Replacements in a minibinder against an NADP-dependent oxidoreductase domain-containing protein

Target sequence: MNQKKILREVLLPDGTKLAKLGQGTWYMGEKSRLWQQEVKALAMGIEYGMTLIDTAEMYGEGAAEELVGEAIKPYPRETLHIVSKVYPHHAGRKTIFKSCEASLRRLGLDYLDLYLLHWRGNIPLEETVECMNELVAQGKIKHWGVSNFDTEDMEELWQTPGGDRCSTNQVLYHLNSRGTEYDLQPWLKAHRLPMMAYCPMAHNLSTRQRIAQNPVVQEIAQNYGLTVEQILLCFVLGQENVMAIPKASQPDHVKDNAQVYDISIHEEDWQRINLAFPAPQHKTYLDIL

Starting binder, 87 residues: MKAKSFNELLDFAVARGDNEKGIEEAFKAIEELNKKFKDKEKLLKRVMEETAKFLKKLDREGASEETVFKAYYYHFQMRKVAKKLFA

In silico complex, binder last:
Amino acid sequence: MNQKKILREVLLPDGTKLAKLGQGTWYMGEKSRLWQQEVKALAMGIEYGMTLIDTAEMYGEGAAEELVGEAIKPYPRETLHIVSKVYPHHAGRKTIFKSCEASLRRLGLDYLDLYLLHWRGNIPLEETVECMNELVAQGKIKHWGVSNFDTEDMEELWQTPGGDRCSTNQVLYHLNSRGTEYDLQPWLKAHRLPMMAYCPMAHNLSTRQRIAQNPVVQEIAQNYGLTVEQILLCFVLGQENVMAIPKASQPDHVKDNAQVYDISIHEEDWQRINLAFPAPQHKTYLDIL
Amino acid sequence: MKAKSFNELLDFAVARGDNEKGIEEAFKAIEELNKKFKDKEKLLKRVMEETAKFLKKLDREGASEETVFKAYYYHFQMRKVAKKLFA
């Protein structure tokens, strides 16, 4: 009956405010002919309030970090939240400090706001957690978190000494991948961790086509004058404890994403979407990509 | 599934893998091999070794970031299953 207002911010456990809508950079910075367009897109996103920018050492073997480094130069550092990530095989005492320094160098920064373990690997969590907390103490990162951790992984992390200093978990979440609603999202909320949704508009082509061709989604898009992407982003951002990092390499797509704060979809129409793409009824494995 | 070797099984699981479906197919294929082999501990150790070789092969061949991420993620999931079976 009442339309829910999309909040503009989520909180880290220490009260740090993050923009609920951020910018992803996967596959950016990899083609020289697109570099300036991608810099412009990121800068436009910042000016629309998408001041959290997510990147990783993995993306383009550091090229995405270099692109972000160029895009952010005109903006005051304290108005931005820069997130990067370390490979799991770099997330130990032998390598993590060099990896973090390399990311800072490519970005042109003295510190990261968030540094994430990109996914779990063979290095024990205790070792990674010790190193992450050392990076915080050194002032190289303000916060750390994880990515691609399901509920069992989060529970193991919380039992690790110093692991409860984790600030966030970044996972796949969108209209056709709602499995995290079953137990992971409730767990994160109970522990005051925001969830960062990657690929909120679906990366997989067949999944995106299935959503786009759904009659309910098409009808709502037509009735409201919206793109399917805007509906998908509204769904993700409508979740109280969830923020999103869509990739938009074209300025027009950045503008479309920014408009979602002004979009109000009627509760009756959300109920129709939920029937077409139902919430999970049982635990499933965590989806990736 | 009619995989003839562990490498074919892993190739099949990665090639068929999207999110949950790929993980389920990999687990089912491991279970089918477990029915054929009486020493489950050796079989699971062999699967983990062949997965590690497959990851090194992907790196040498310049596989896409998507493929590398999926292969590492599935390797970790298989390792978790193996540890539970040893417990």

The site consisted mostly of target loops. Binder helix 4 ran from target W26 past W119 and R120 to the acidic pair E152 and D153, while helix 2 rested on target Y285. All structures and binding outcomes were computed, and nothing was measured.

Step 1 was M48D, replacing a helix 3 methionine that had no stable contact with the target. Relative to the start, it made a better predicted binder and was kept. D48 only grazed target N122, so the contacts did not explain the gain.

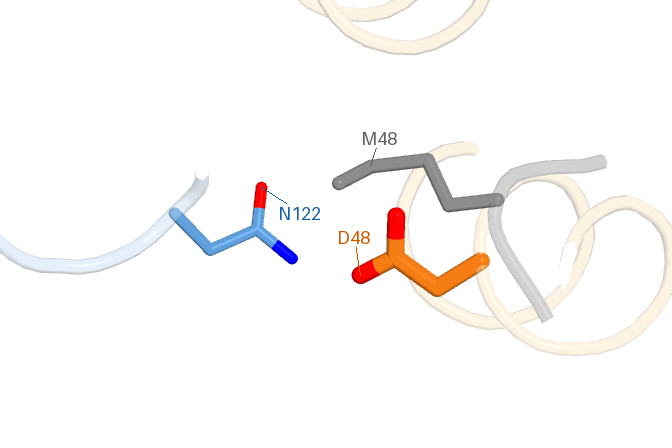
M48D near target N122, with the old binder overlaid on the new pose, the old side chain gray, the new one orange and the target blue. Each close-up shows one of several predicted models, with close polar atoms joined by dashes; the discussion ignores those that don't recur across predictions.

Step 2 combined F27D, E65V and Y74E. Binder F27 had rested on target Y285, E65 had hydrogen-bonded to target W26 and the G60 backbone, and Y74 had brushed target I288. The variant was predicted to perform far worse than the best design so far. No reliable pose emerged, and the loss could not be assigned to any one replacement.

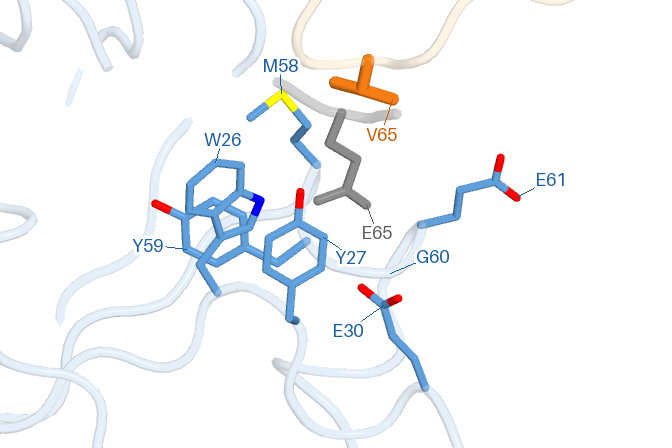
E65V with target W26, Y27, E30 and M58 through E61.

Step 3, F76H, changed a helix 4 ring that lay against target R120 and G121. The result was a large gain in predicted binding, and H76 was carried forward. Histidine stayed against R120 and added a hydrogen bond to target D153. A ring able to donate a hydrogen bond probably suited this charged patch better than a nonpolar one.

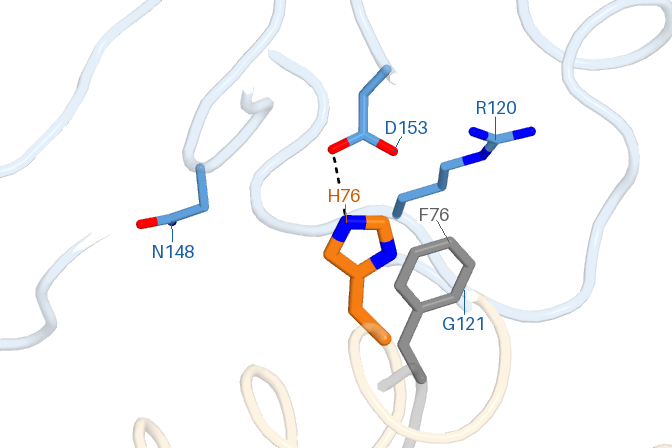
F76H with target R120, G121, N148 and D153.

Step 4 made E65V alone, in helix 4. The glutamate had touched target W26 and Y27 and hydrogen-bonded to W26 and the G60 backbone, close to the like charge of target E30. The modelled association seemed to deteriorate from the best design so far. Valine still met both aromatic residues but lost the hydrogen bonds, which apparently mattered more than any repulsion from E30.

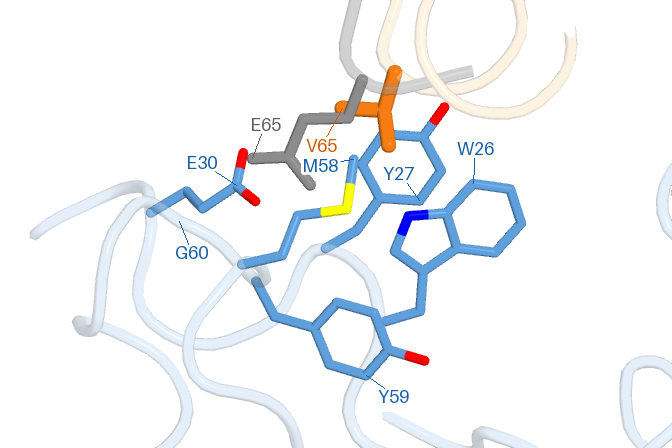
E65V with target W26, Y27, E30 and M58 through G60.

Step 5 combined E65R, E66H and K70Q in helix 4. Beside E65 and its hydrogen bonds, binder E66 had touched target W26 and L289 and bonded to H203 and Y27, while K70 had lain against target I288 and L289. In the prediction, this variant bound far worse than the best design so far. R65 formed a salt bridge with target E30, but the hydrogen bonds at 65 and 66 vanished and Q70 made no lasting contact. The new charge pair probably could not repay those combined losses.

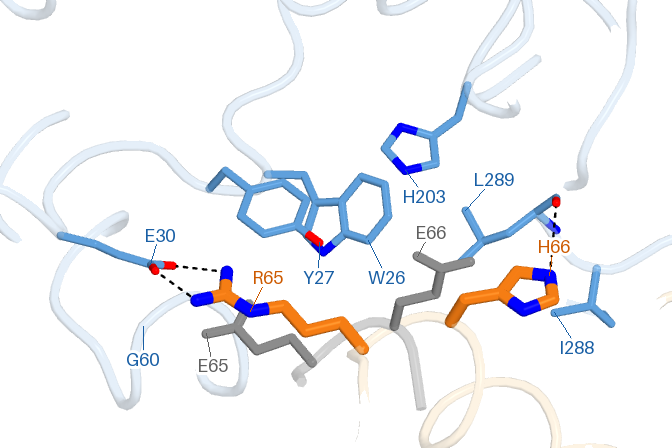
E65R and E66H with target W26, Y27, E30, H203 and L289.

Step 6 brought together F27I, F69K and H76Y. Binder F27 had touched target Y285, F69 had sat among target W119, Y198, I288 and L289, and H76 had engaged target R120 and D153. Relative to the best design so far, these made a far poorer predicted binder. I27 barely reached Y285, K69 lay against target W26, M58 and W119, and Y76 hydrogen-bonded to R120 instead of D153. Binder K80 also lost its salt bridge to D153. Placing a charge in the hydrophobic surroundings of position 69 was a plausible cost, though not isolated.

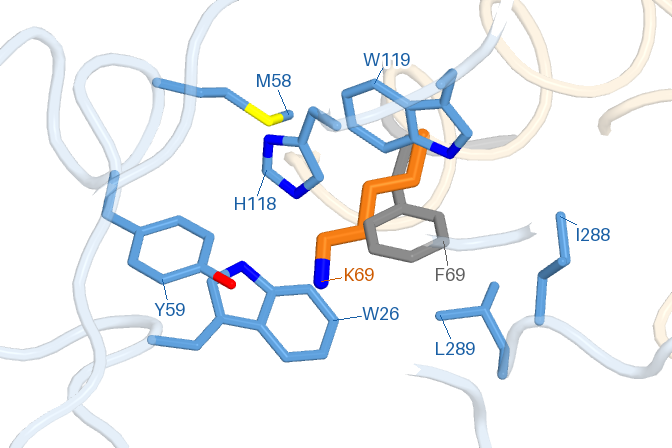
F69K with target W26, M58, W119, I288 and L289.

Step 7 was E20Q, at a helix 2 glutamate that by then had no persistent target contact. The variant was predicted to perform on par with the best design so far and was not kept. Q20 lay against target Y285 and hydrogen-bonded to its backbone, evidently too little to help alone.

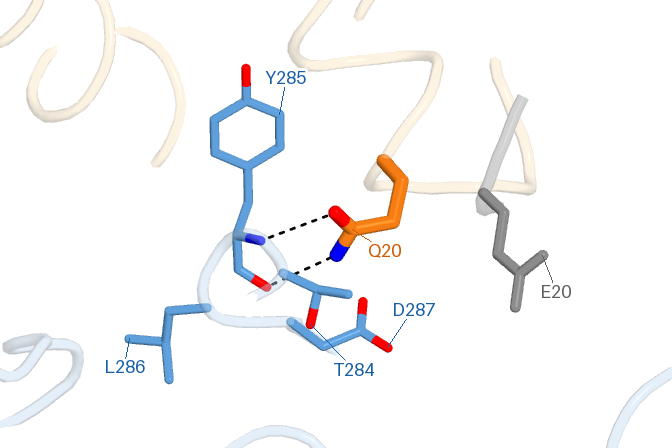
E20Q with target T284 through D287.

Step 8, G17A, added a methyl group to a loop glycine that grazed target I288. The computed result was rough parity with the best design so far, which stayed unchanged. A17 made no consistent target contact, in keeping with a neutral outcome.

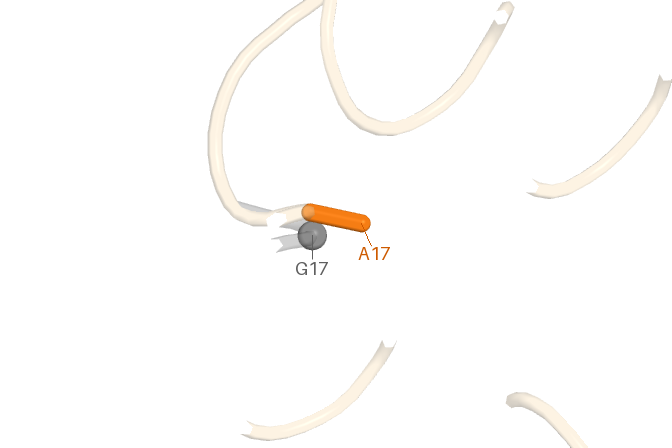
G17A, with no target residue near enough to draw.

Step 9, K84L, replaced the helix 4 lysine that formed a salt bridge with target E152. The modelled association seemed to weaken compared with the best design so far. Leucine found no stable partner, so the missing charge pair was the likely cause.

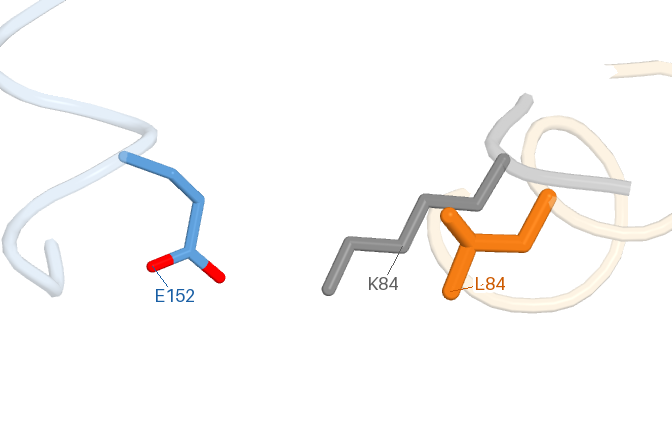
K84L with target E152.

Step 10 combined D48Y, K70V and H76D. Binder D48 had been resting on target N122, K70 on target I288 and L289, and H76 on target R120 while bonding to D153. With these in place, the binder was expected to bind far worse than the best design so far. Y48 still met N122, V70 only brushed I288, and D76 set a negative charge beside D153. Trading a hydrogen bond for repulsion probably hurt, although the other replacements may have contributed.

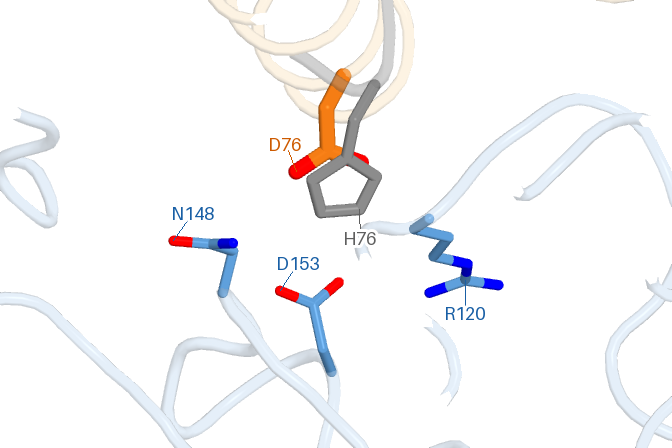
H76D with target R120, N148 and D153.

Step 11 was R79Y in helix 4, where the arginine had hydrogen-bonded to the backbone of target G121 and leaned on N122. It made a far poorer predicted binder than the best design so far. Tyrosine lost that bond and scarcely reached N122, and binder D48 also came off N122. A rigid ring seemed unable to follow this loop as the long, flexible arginine had.

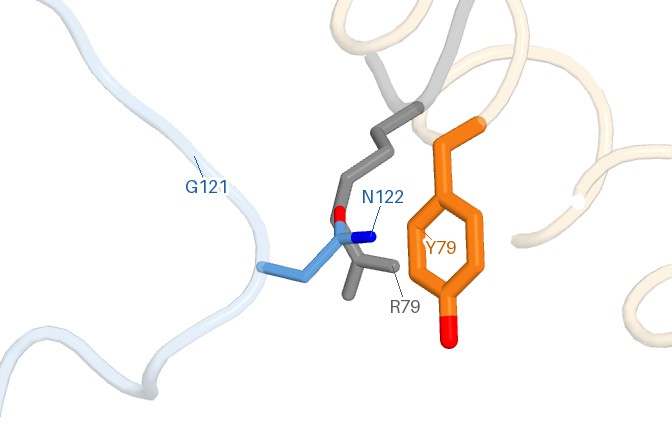
R79Y with target G121 and N122.

Step 12 joined G17A, E20Q and F27I. Binder G17 had grazed target I288, E20 had lacked a stable partner, and F27 had rested on target Y285. The variant was predicted to perform better than the best design so far, and all three were kept. A17 now met I288 and I27 lay against Y285. Q20 touched target T284 and Y285 and hydrogen-bonded to D287 and the Y285 backbone. Since G17A and E20Q had each been neutral alone, the gain may have come from I27 or from the three fitting this loop together.

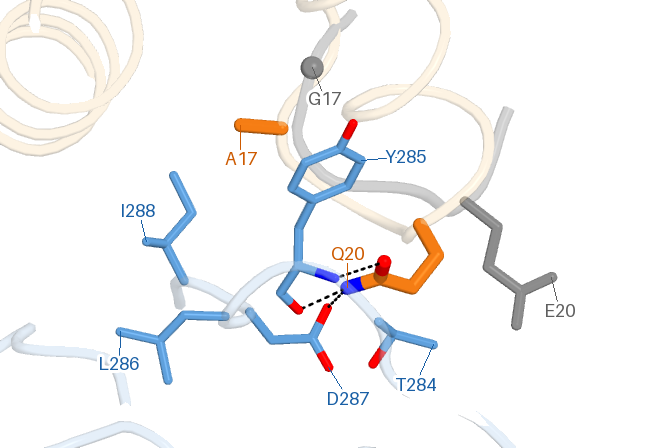
E20Q and G17A with target T284 through I288.

Step 13, D48N, swapped the aspartate resting on target N122 for its neutral amide. The result was a large loss in predicted binding relative to the best design so far. N48 held no steady contact, and binder A17 and Q20 lost their packing against target I288 and T284. With methionine also poorer here, the negative charge may have mattered, though no salt bridge explained why.

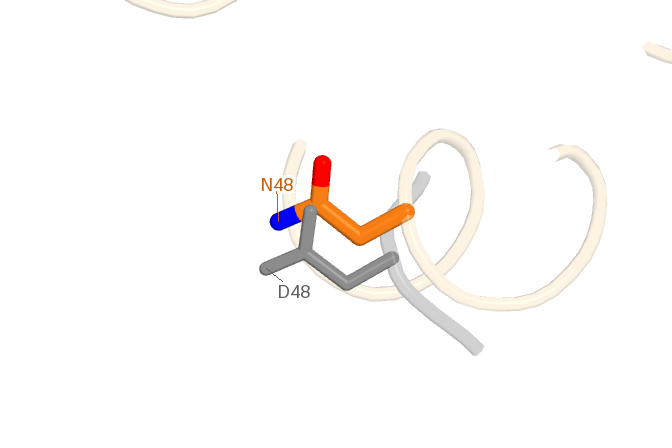
D48N, with the old binder overlaid on the new pose and no target residue near enough to draw.

Step 14 was K83R, at a helix 4 lysine close to the like charge of target R120. By prediction, the variant plausibly bound about as well as the best design so far, and it was not kept. Arginine left a positive charge beside R120, which probably explained the lack of change.

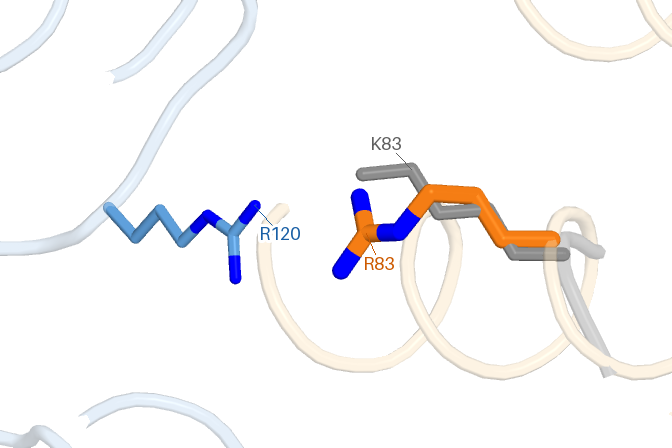
K83R with target R120.

The best design overall came from step 12. It carried G17A, E20Q, F27I, M48D and F76H, had a confidently modelled interface, and was predicted to bind far better than the start.

Final sequence: MKAKSFNELLDFAVARADNQKGIEEAIKAIEELNKKFKDKEKLLKRVDEETAKFLKKLDREGASEETVFKAYYYHHQMRKVAKKLFA

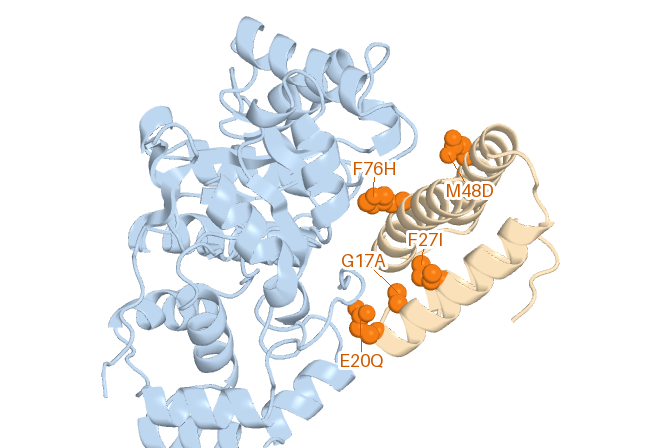
The final complex, with the target pale blue, the binder pale orange and side chains that differ from the start as orange spheres.

The predictions favored an interface carried by binder helix 4. Single replacements supported glutamate at 65 for hydrogen bonds to target W26 and G60, histidine at 76 between target R120 and D153, arginine at 79 along target G121 and N122, and lysine at 84 opposite target E152. Aspartate was preferred at 48 in helix 3, for reasons the contacts left open.

Evidence from combined replacements was less certain. It favored keeping binder E66 toward target H203, an aromatic F69 against target W119 and Y198, and the long K70 across target I288 and L289. Along the target loop from T284 to I288, it favored a small A17, a hydrogen-bonding Q20 and a hydrophobic I27 as a set. The predictions disfavored trading the polar contacts at 65, 79 or 84 for hydrophobic or aromatic side chains and, more tentatively, placing a charge at 69 or an acid at 76.